# Fitting a Minibinder to a Helical Site on a DUF6262 Protein

A helical surface rich in charged and polar side chains poses a chemical problem. Those groups are well solvated by water, so a binder that covers them must offer suitable partners in return while also fitting the nonpolar atoms between them. Here the target is a DUF6262 family protein from Streptomyces, and the binder is a 93-residue helical miniprotein.

Target sequence: MSTRAGRRGPGGSGSDPARNRHEYTRAKAIQALHEIDAAGMAVTFDAVARAADVSRSWLYTQPDLRAEIERLQAEQQRASADPVPALQQAL

Starting binder: PSDREEVRRGLRALLRLLERLERDGAIIEPGYRWLASDVRSVLGEELPFAELFRRFRRLVRWAEILVKAEFKEKYREDFEELKRVVEEVARRQ

Structure prediction before any mutation:
């Protein structure tokens, strides 16, 4: 089992195992987002969920992760639609 | 004091902040290792400014997301300073 509890034993600050698992899962989600983006692949909720081994619904419960995924999607849309030099302001 | 140098200075500041977060146990270990490695990689690469700035902006945001909830207030001002650098540079583009 790749999710065995022994892997989650923190070295001296893990007085709340459920919080530690939650934060680890969030770190895996950001890592997945990074790998998808670096590979030049479309950033989508489905892609992040699959790569991080979480559900899409779990991602929606994480407002900051949700906002970052949406931001990167918008950024990809702008990059594909905006080669025009006349755009003077960065977003 | 070019925008490129300002962004590189921001990346070095981010790296130092990540090291502090790790020492305080304020960031999850896999997140710290991955983020610090990526910051060092970006600093070591010769990137077009647009890509350098894009990487900097994302790394600041991702580091902030990965600060543990109980530590977010302690480090709030550190991240606001980095975000101000992002905003100032963006405005000049």
């Amino acid at each position: 089992m790749s999710t065995r509890a022994g892997r989650r034993g923190p070295g001296g600050s893990g007085s709340d195992p459920a919080r530690n698992r939650h934060e680890y899962t969030r770190a895996k989600a950001i890592q997945a987002l990074h790998e998808i983006d670096a590979a030049g692949m479309a950033v989508t909720f489905d892609a992040v969920a699959r790569a991080a081994d979480v559900s899409r619904s779990w991602l929606y419960t994480q407002p900051d992760l949700r906002a970052e995924i949406e931001r990167l999607q918008a950024e990809q849309q702008r990059a594909s639609a905006d080669p025009v030099p006349a755009l003077q302001q960065a977003l | 004091p070019s925008d490129r140098e300002e962004v590189r200075r921001g990346l070095r500041a981010l790296l130092r902040l990540l090291e502090r977060l790790e020492r305080d146990g304020a960031i999850i270990e896999p997140g710290y290792r991955w983020l610090a490695s990526d910051v060092r990689s970006v600093l070591g690469e010769e990137l077009p400014f647009a890509e350098l700035f894009r990487r900097f902006r994302r790394l600041v945001r991702w580091a902030e997301i990965l600060v543990k909830a109980e530590f977010k207030e302690k480090y709030r001002e550190d991240f606001e300073e980095l975000k101000r650098v992002v905003e100032e540079v963006a405005r000049r583009q």

All structures and binding changes described here are computer predictions, not measurements. Each design makes one replacement in the parent sequence, the best binder found up to that point, and is compared with it.

## Design 1: K68I

Binder Lys68, in the loop after helix 3, packs against target Glu23. The K68I variant is predicted to gain affinity, and it becomes the parent sequence. Isoleucine keeps the contact with Glu23, while a salt bridge from binder Arg57 to target Glu75 disappears. The contacts do not explain the gain, although they suggest that this position needs no positive charge.

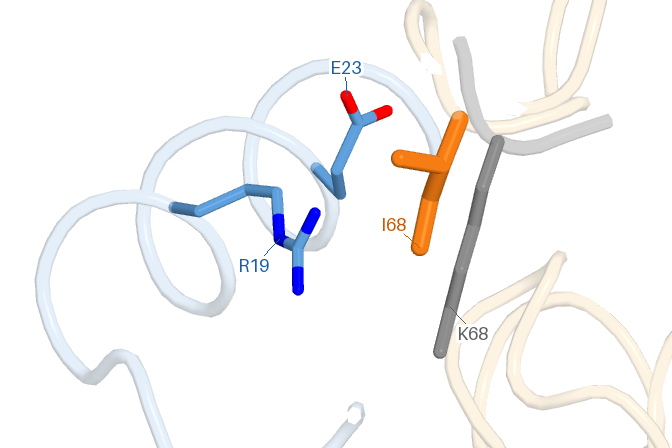
K68I near target Arg19 and Glu23, with the old side chain in gray, the new one in orange and target residues in blue. Each close-up shows one of several predicted models, with close polar atoms joined by dashes; only those that persist from model to model count as bonds in the text.

## Design 2: I65L

Ile65, in binder helix 3, packs against target Ile30, Asp64 and Glu68, and makes a backbone hydrogen bond to Arg26. With I65L, predicted binding falls below that of the parent sequence. Leucine keeps these contacts and reaches target Leu65, but binder Trp62 loses its packing and hydrogen bond with Glu68 and now touches Asp37. Moving the side-chain branch probably disturbs this neighbor, so Ile65 stays.

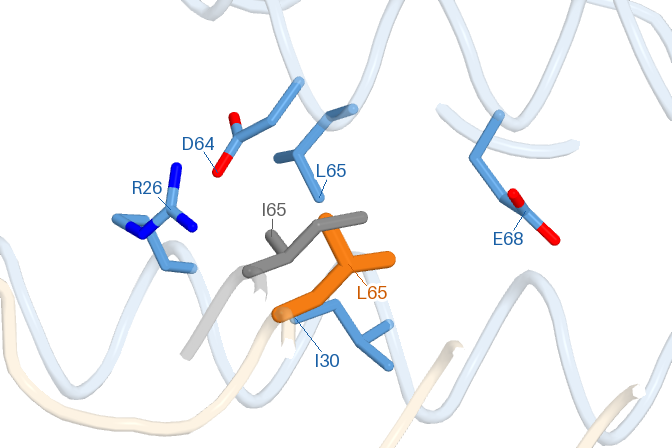
I65L with target Arg26, Ile30, Asp64, Leu65 and Glu68.

## Design 3: Q93N

Gln93, the binder's C-terminal residue, has no lasting contact with the target. In the presence of Q93N, modelled binding appears unaffected. Asparagine is likewise out of contact, and the replacement is not kept.

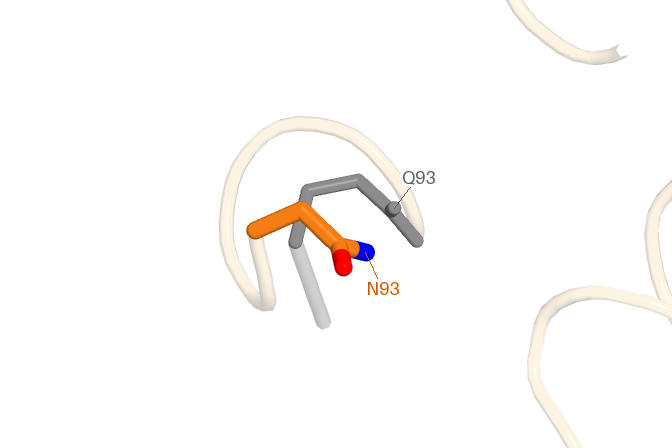
Q93N, with no target residue close enough to be drawn.

## Design 4: P30N

Pro30, in binder helix 2, rests against target Tyr24. Predicted affinity for the P30N variant goes up, and the replacement is carried forward. Asparagine preserves the packing and adds a hydrogen bond to the Tyr24 backbone, while binder Ile28 gains contact with target Asn20. Proline has no hydrogen-bond donor, so the new amide may suit this polar stretch better.

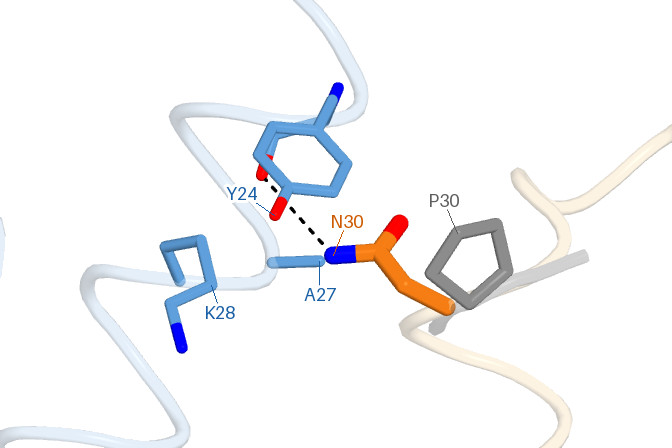
P30N with target Tyr24, Ala27 and Lys28.

## Design 5: W62H

Trp62, in binder helix 3, lies against target Ile30, His34 and Glu68 and hydrogen-bonds to Glu68. Swapping in W62H gives a binder predicted to be stronger, which becomes the parent sequence. Histidine retains these contacts and also hydrogen-bonds to His34. Nearby, binder Asp38 hydrogen-bonds to His34, Leu59 packs against it, and Arg54 hydrogen-bonds to the backbone of target Asp37. The smaller ring, with its two nitrogens, probably serves both polar partners while letting its neighbors close in.

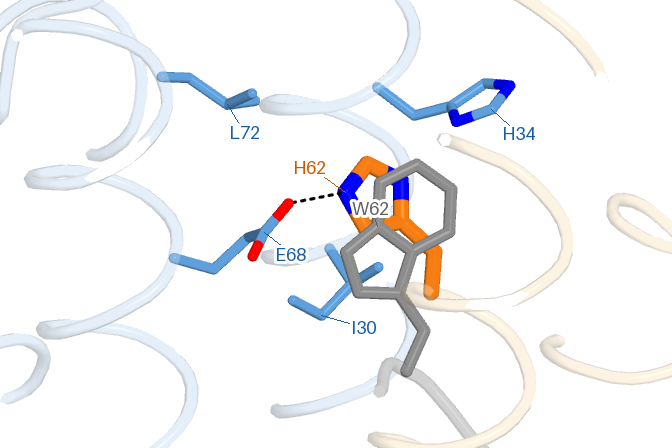
W62H with target Ile30, His34, Glu68 and Leu72.

## Design 6: D38E

Asp38, in binder helix 2, hydrogen-bonds to target His34. The D38E variant is expected to keep about the affinity of the parent sequence. The longer glutamate only grazes His34, the binder shifts on the target, and binder Asn30 loses its hydrogen bond to target Tyr24. Neither bond seems indispensable, but with no gain, Asp38 stays.

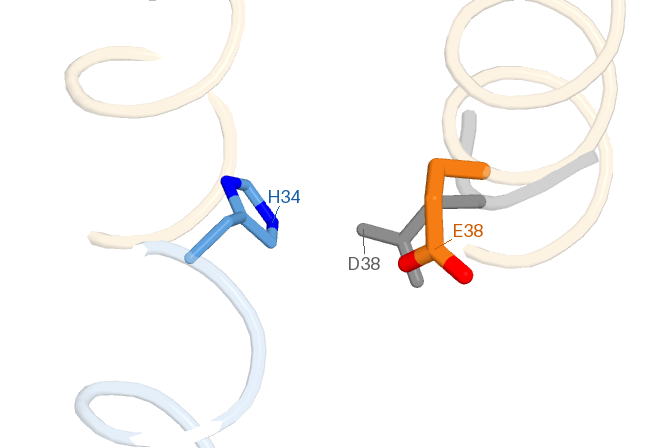
D38E with target His34.

## Design 7: L66F

Leu66, in binder helix 3, fits against target Arg26, Ala27 and Ile30. With L66F, computed binding drops far below that of the parent sequence. Phenylalanine holds only Ile30, and the binder moves, separating its Asn30 from target Tyr24 and its Ile28 from target Asn20. Binder Lys72 also approaches the like charge of Arg26. The rigid ring is probably too bulky for this space, and leucine is retained.

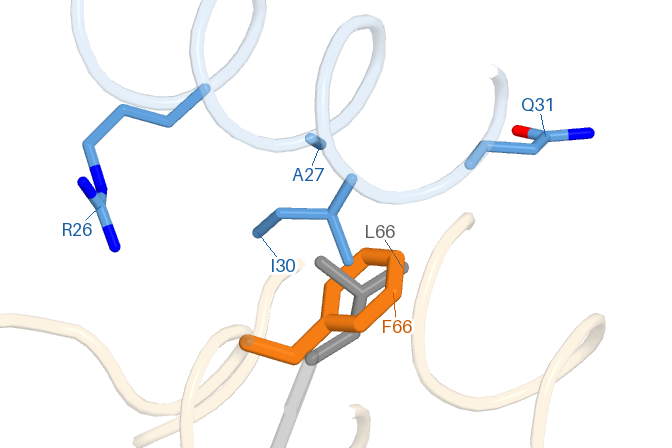
L66F with target Arg26, Ala27, Ile30 and Gln31.

## Design 8: W34Y

Trp34, in binder helix 2, covers target Ile30, Gln31 and His34. In the presence of W34Y, predicted binding appears diminished, so tryptophan stays. Tyrosine no longer reaches Ile30, and the contacts that binder Asp38, Arg54 and Leu59 gained in design 5 are lost. A new salt bridge from binder Arg61 to target Glu75 does not compensate. The broad indole seems needed to span this patch.

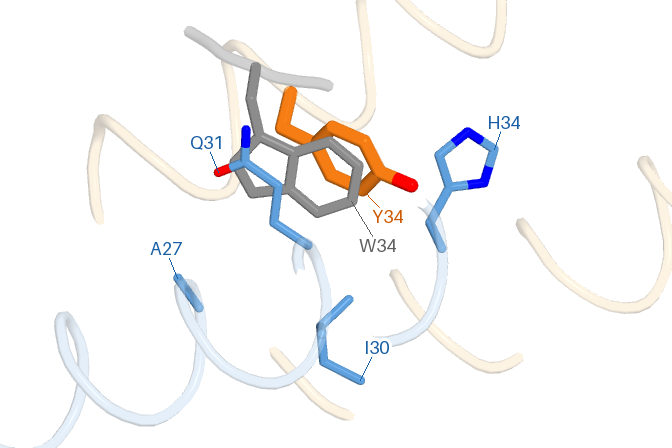
W34Y with target Ala27, Ile30, Gln31 and His34.

## Design 9: E70G

Glu70, in binder helix 4, forms a salt bridge with target Arg19. Predicted affinity for the E70G variant goes down, and it is set aside. Glycine makes no lasting target contact, and binder Asn30 and Arg54 lose their hydrogen bonds to the target backbone. Losing the charge pair is a likely cause.

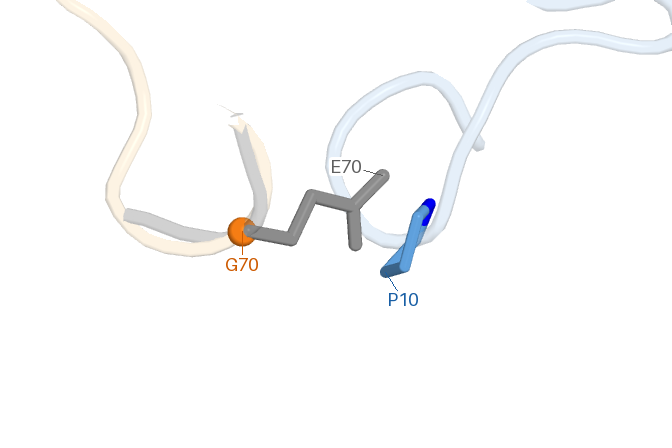
E70G near target Pro10, with the old binder laid onto the new pose.

## Design 10: R57G

Arg57, in binder helix 3, now touches target Ala90. Swapping in R57G yields a weaker binder in the model, so the parent sequence stands. Contact with Ala90 vanishes, as does the hydrogen bond from binder Arg54 to the target Asp37 backbone. Either the missing side chain or glycine's tendency to loosen helices could be responsible.

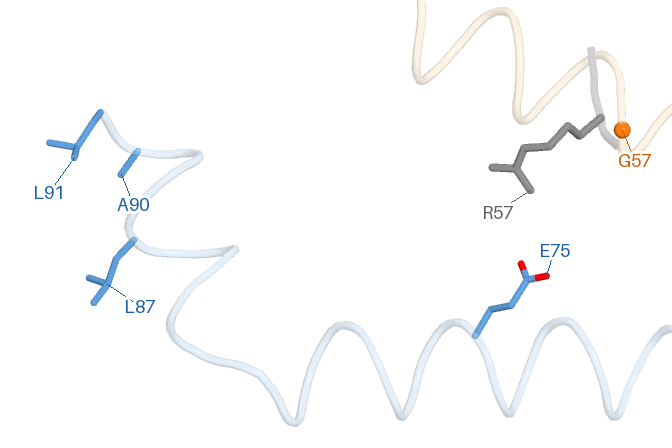
R57G with target Glu75, Leu87, Ala90 and Leu91.

## Design 11: R57A

The same binder arginine, which touches target Ala90, is replaced with alanine. The R57A variant is predicted to lose affinity and is not kept. Only the contact at position 57 disappears. Because alanine favors helices, the two replacements together point to the value of arginine's reach or charge.

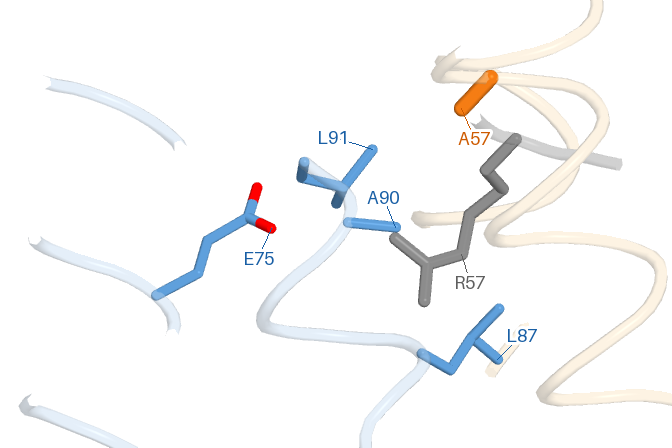
R57A with target Glu75, Leu87, Ala90 and Leu91.

## Design 12: H62N

Binder His62 packs against target Ile30, His34 and Glu68 and hydrogen-bonds to the latter two. With H62N, predicted binding is far below that of the parent sequence, so histidine stays. Asparagine touches only Ile30, the binder shifts, and the neighboring contacts through binder Arg54 and Leu59 are partly undone. Histidine apparently offers the best-matched size, since asparagine falls short of the polar partners and tryptophan hydrogen-bonds only to Glu68.

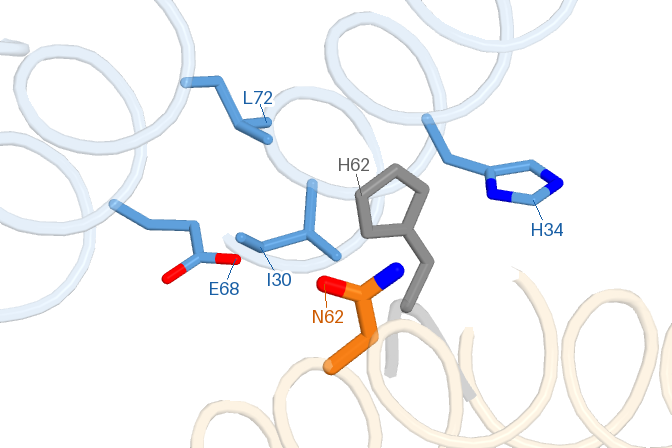
H62N with target Ile30, His34, Glu68 and Leu72.

## Design 13: R58Y

Arg58, in binder helix 3, forms salt bridges with target Asp37 and Glu75 and packs against Asp37 and Leu72. In the presence of R58Y, computed binding appears greatly diminished, and arginine is retained. Tyrosine still touches Leu72 and hydrogen-bonds to Glu75, but it loses Asp37 and the binder changes position. A neutral hydroxyl probably cannot replace a positive charge between two carboxylates.

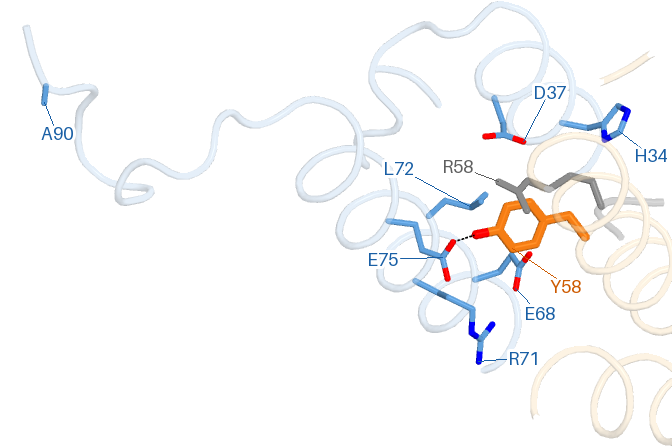
R58Y with target His34, Asp37, Glu68, Arg71, Leu72, Glu75 and Ala90.

## Design 14: V86Y

Val86, in binder helix 4, makes no persistent target contact. Predicted affinity for the V86Y variant goes down, leaving the parent sequence unchanged. Tyrosine makes no such contact either, yet binder Asn30 and Arg54 lose their hydrogen bonds to the target backbone. The effect seems indirect, perhaps arising from altered packing within the binder.

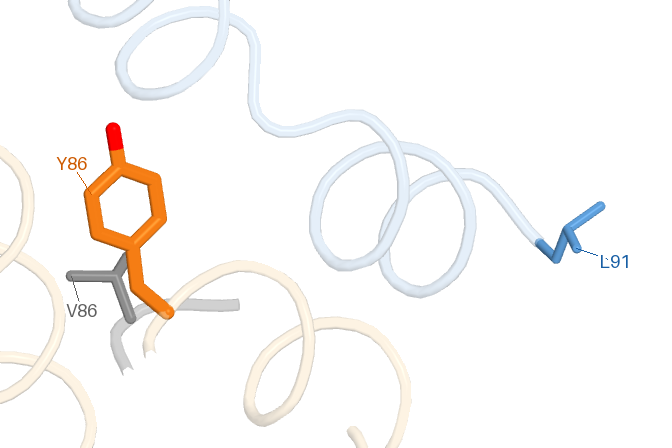
V86Y near target Leu91.

## Design 15: I28S

Ile28, in the binder loop before helix 2, lies against target Asn20, Glu23 and Tyr24. Swapping in I28S leaves modelled binding much like that of the parent sequence. Serine touches only Glu23, suggesting that nonpolar bulk adds little on this polar patch. The replacement is not carried forward.

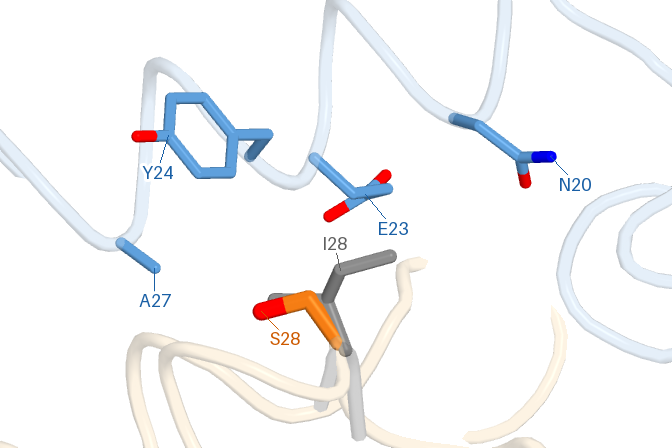
I28S with target Asn20, Glu23, Tyr24 and Ala27.

## Design 16: E70M

Binder Glu70, the salt-bridge partner of target Arg19, is replaced with methionine. The E70M variant is predicted to lose much affinity, so glutamate stays. Methionine merely brushes Arg19, and binder Ile28 loses target Asn20. Both uncharged replacements fare poorly, which implicates the charge, although the contacts do not show why methionine costs more than glycine.

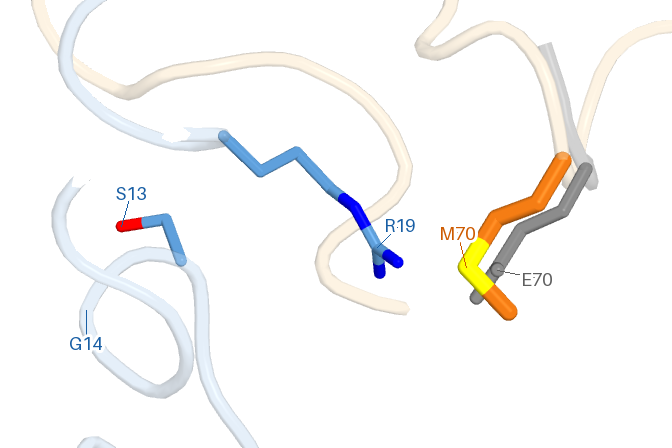
E70M with target Ser13, Gly14 and Arg19.

## Design 17: A90G

Binder Ala90, in helix 4, has no regular partner on the target. With A90G, predicted binding is level with that of the parent sequence, which is retained. Glycine also makes no lasting contact, and any added flexibility so near the chain end probably matters little.

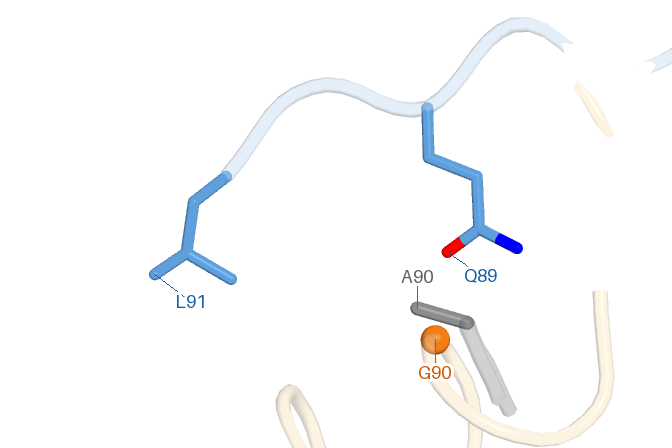
A90G near target Gln89 and Leu91.

## Design 18: N30K

Binder Asn30 packs against target Tyr24 and hydrogen-bonds to its backbone. In the presence of N30K, predicted binding appears essentially unaffected, and asparagine stays. Lysine gives up that bond but keeps the Tyr24 packing, extends along target Ala27 and Lys28, and hydrogen-bonds to Gln31. The two sets of contacts seem to be of similar worth.

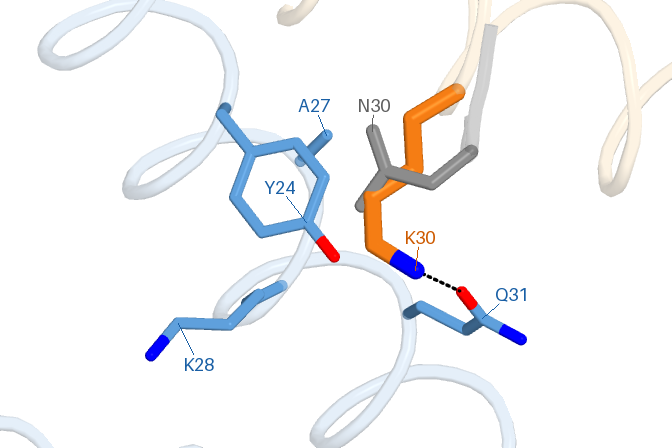
N30K with target Tyr24, Ala27, Lys28 and Gln31.

## What this target wants from a binder

The best sequence overall is that of design 5, which combines K68I, P30N and W62H. It is predicted to bind far better than the starting binder, with a confidently modelled interface.

Final binder: PSDREEVRRGLRALLRLLERLERDGAIIENGYRWLASDVRSVLGEELPFAELFRRFRRLVRHAEILVIAEFKEKYREDFEELKRVVEEVARRQ

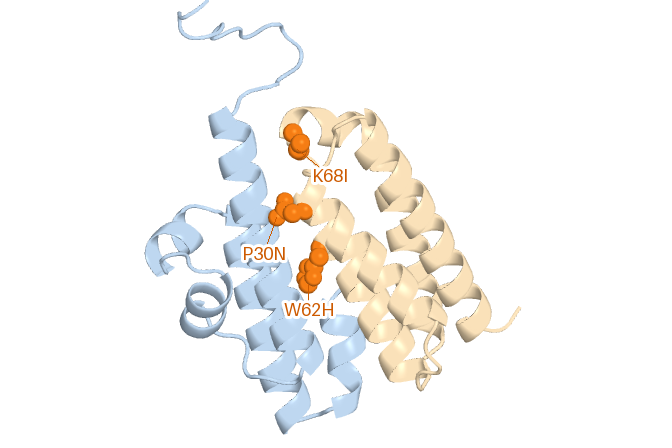
The whole final complex, with the target in pale blue, the binder in pale orange and side chains that differ from the start as orange spheres.

The predictions favor closely fitted side chains around target Ile30: a broad tryptophan at binder position 34, isoleucine at 65 and leucine at 66. At position 62 they favor histidine, which packs on Ile30 while linking target His34 and Glu68. Around this center, they favor binder Arg58 between target Asp37 and Glu75, binder Glu70 opposite target Arg19, and the long side chain of binder Arg57 reaching target Ala90. Position 30 does better with a polar hydrogen-bond donor than with proline, and position 68 prefers isoleucine to lysine.

Binder positions 28, 38, 90 and 93 tolerate the replacements tried. The predictions argue against neutralizing position 58 or 70, truncating 57, shrinking the rings of Trp34 or His62, moving the branch at 65, or placing an aromatic ring at 66 or even at 86, which makes no steady contact with the target.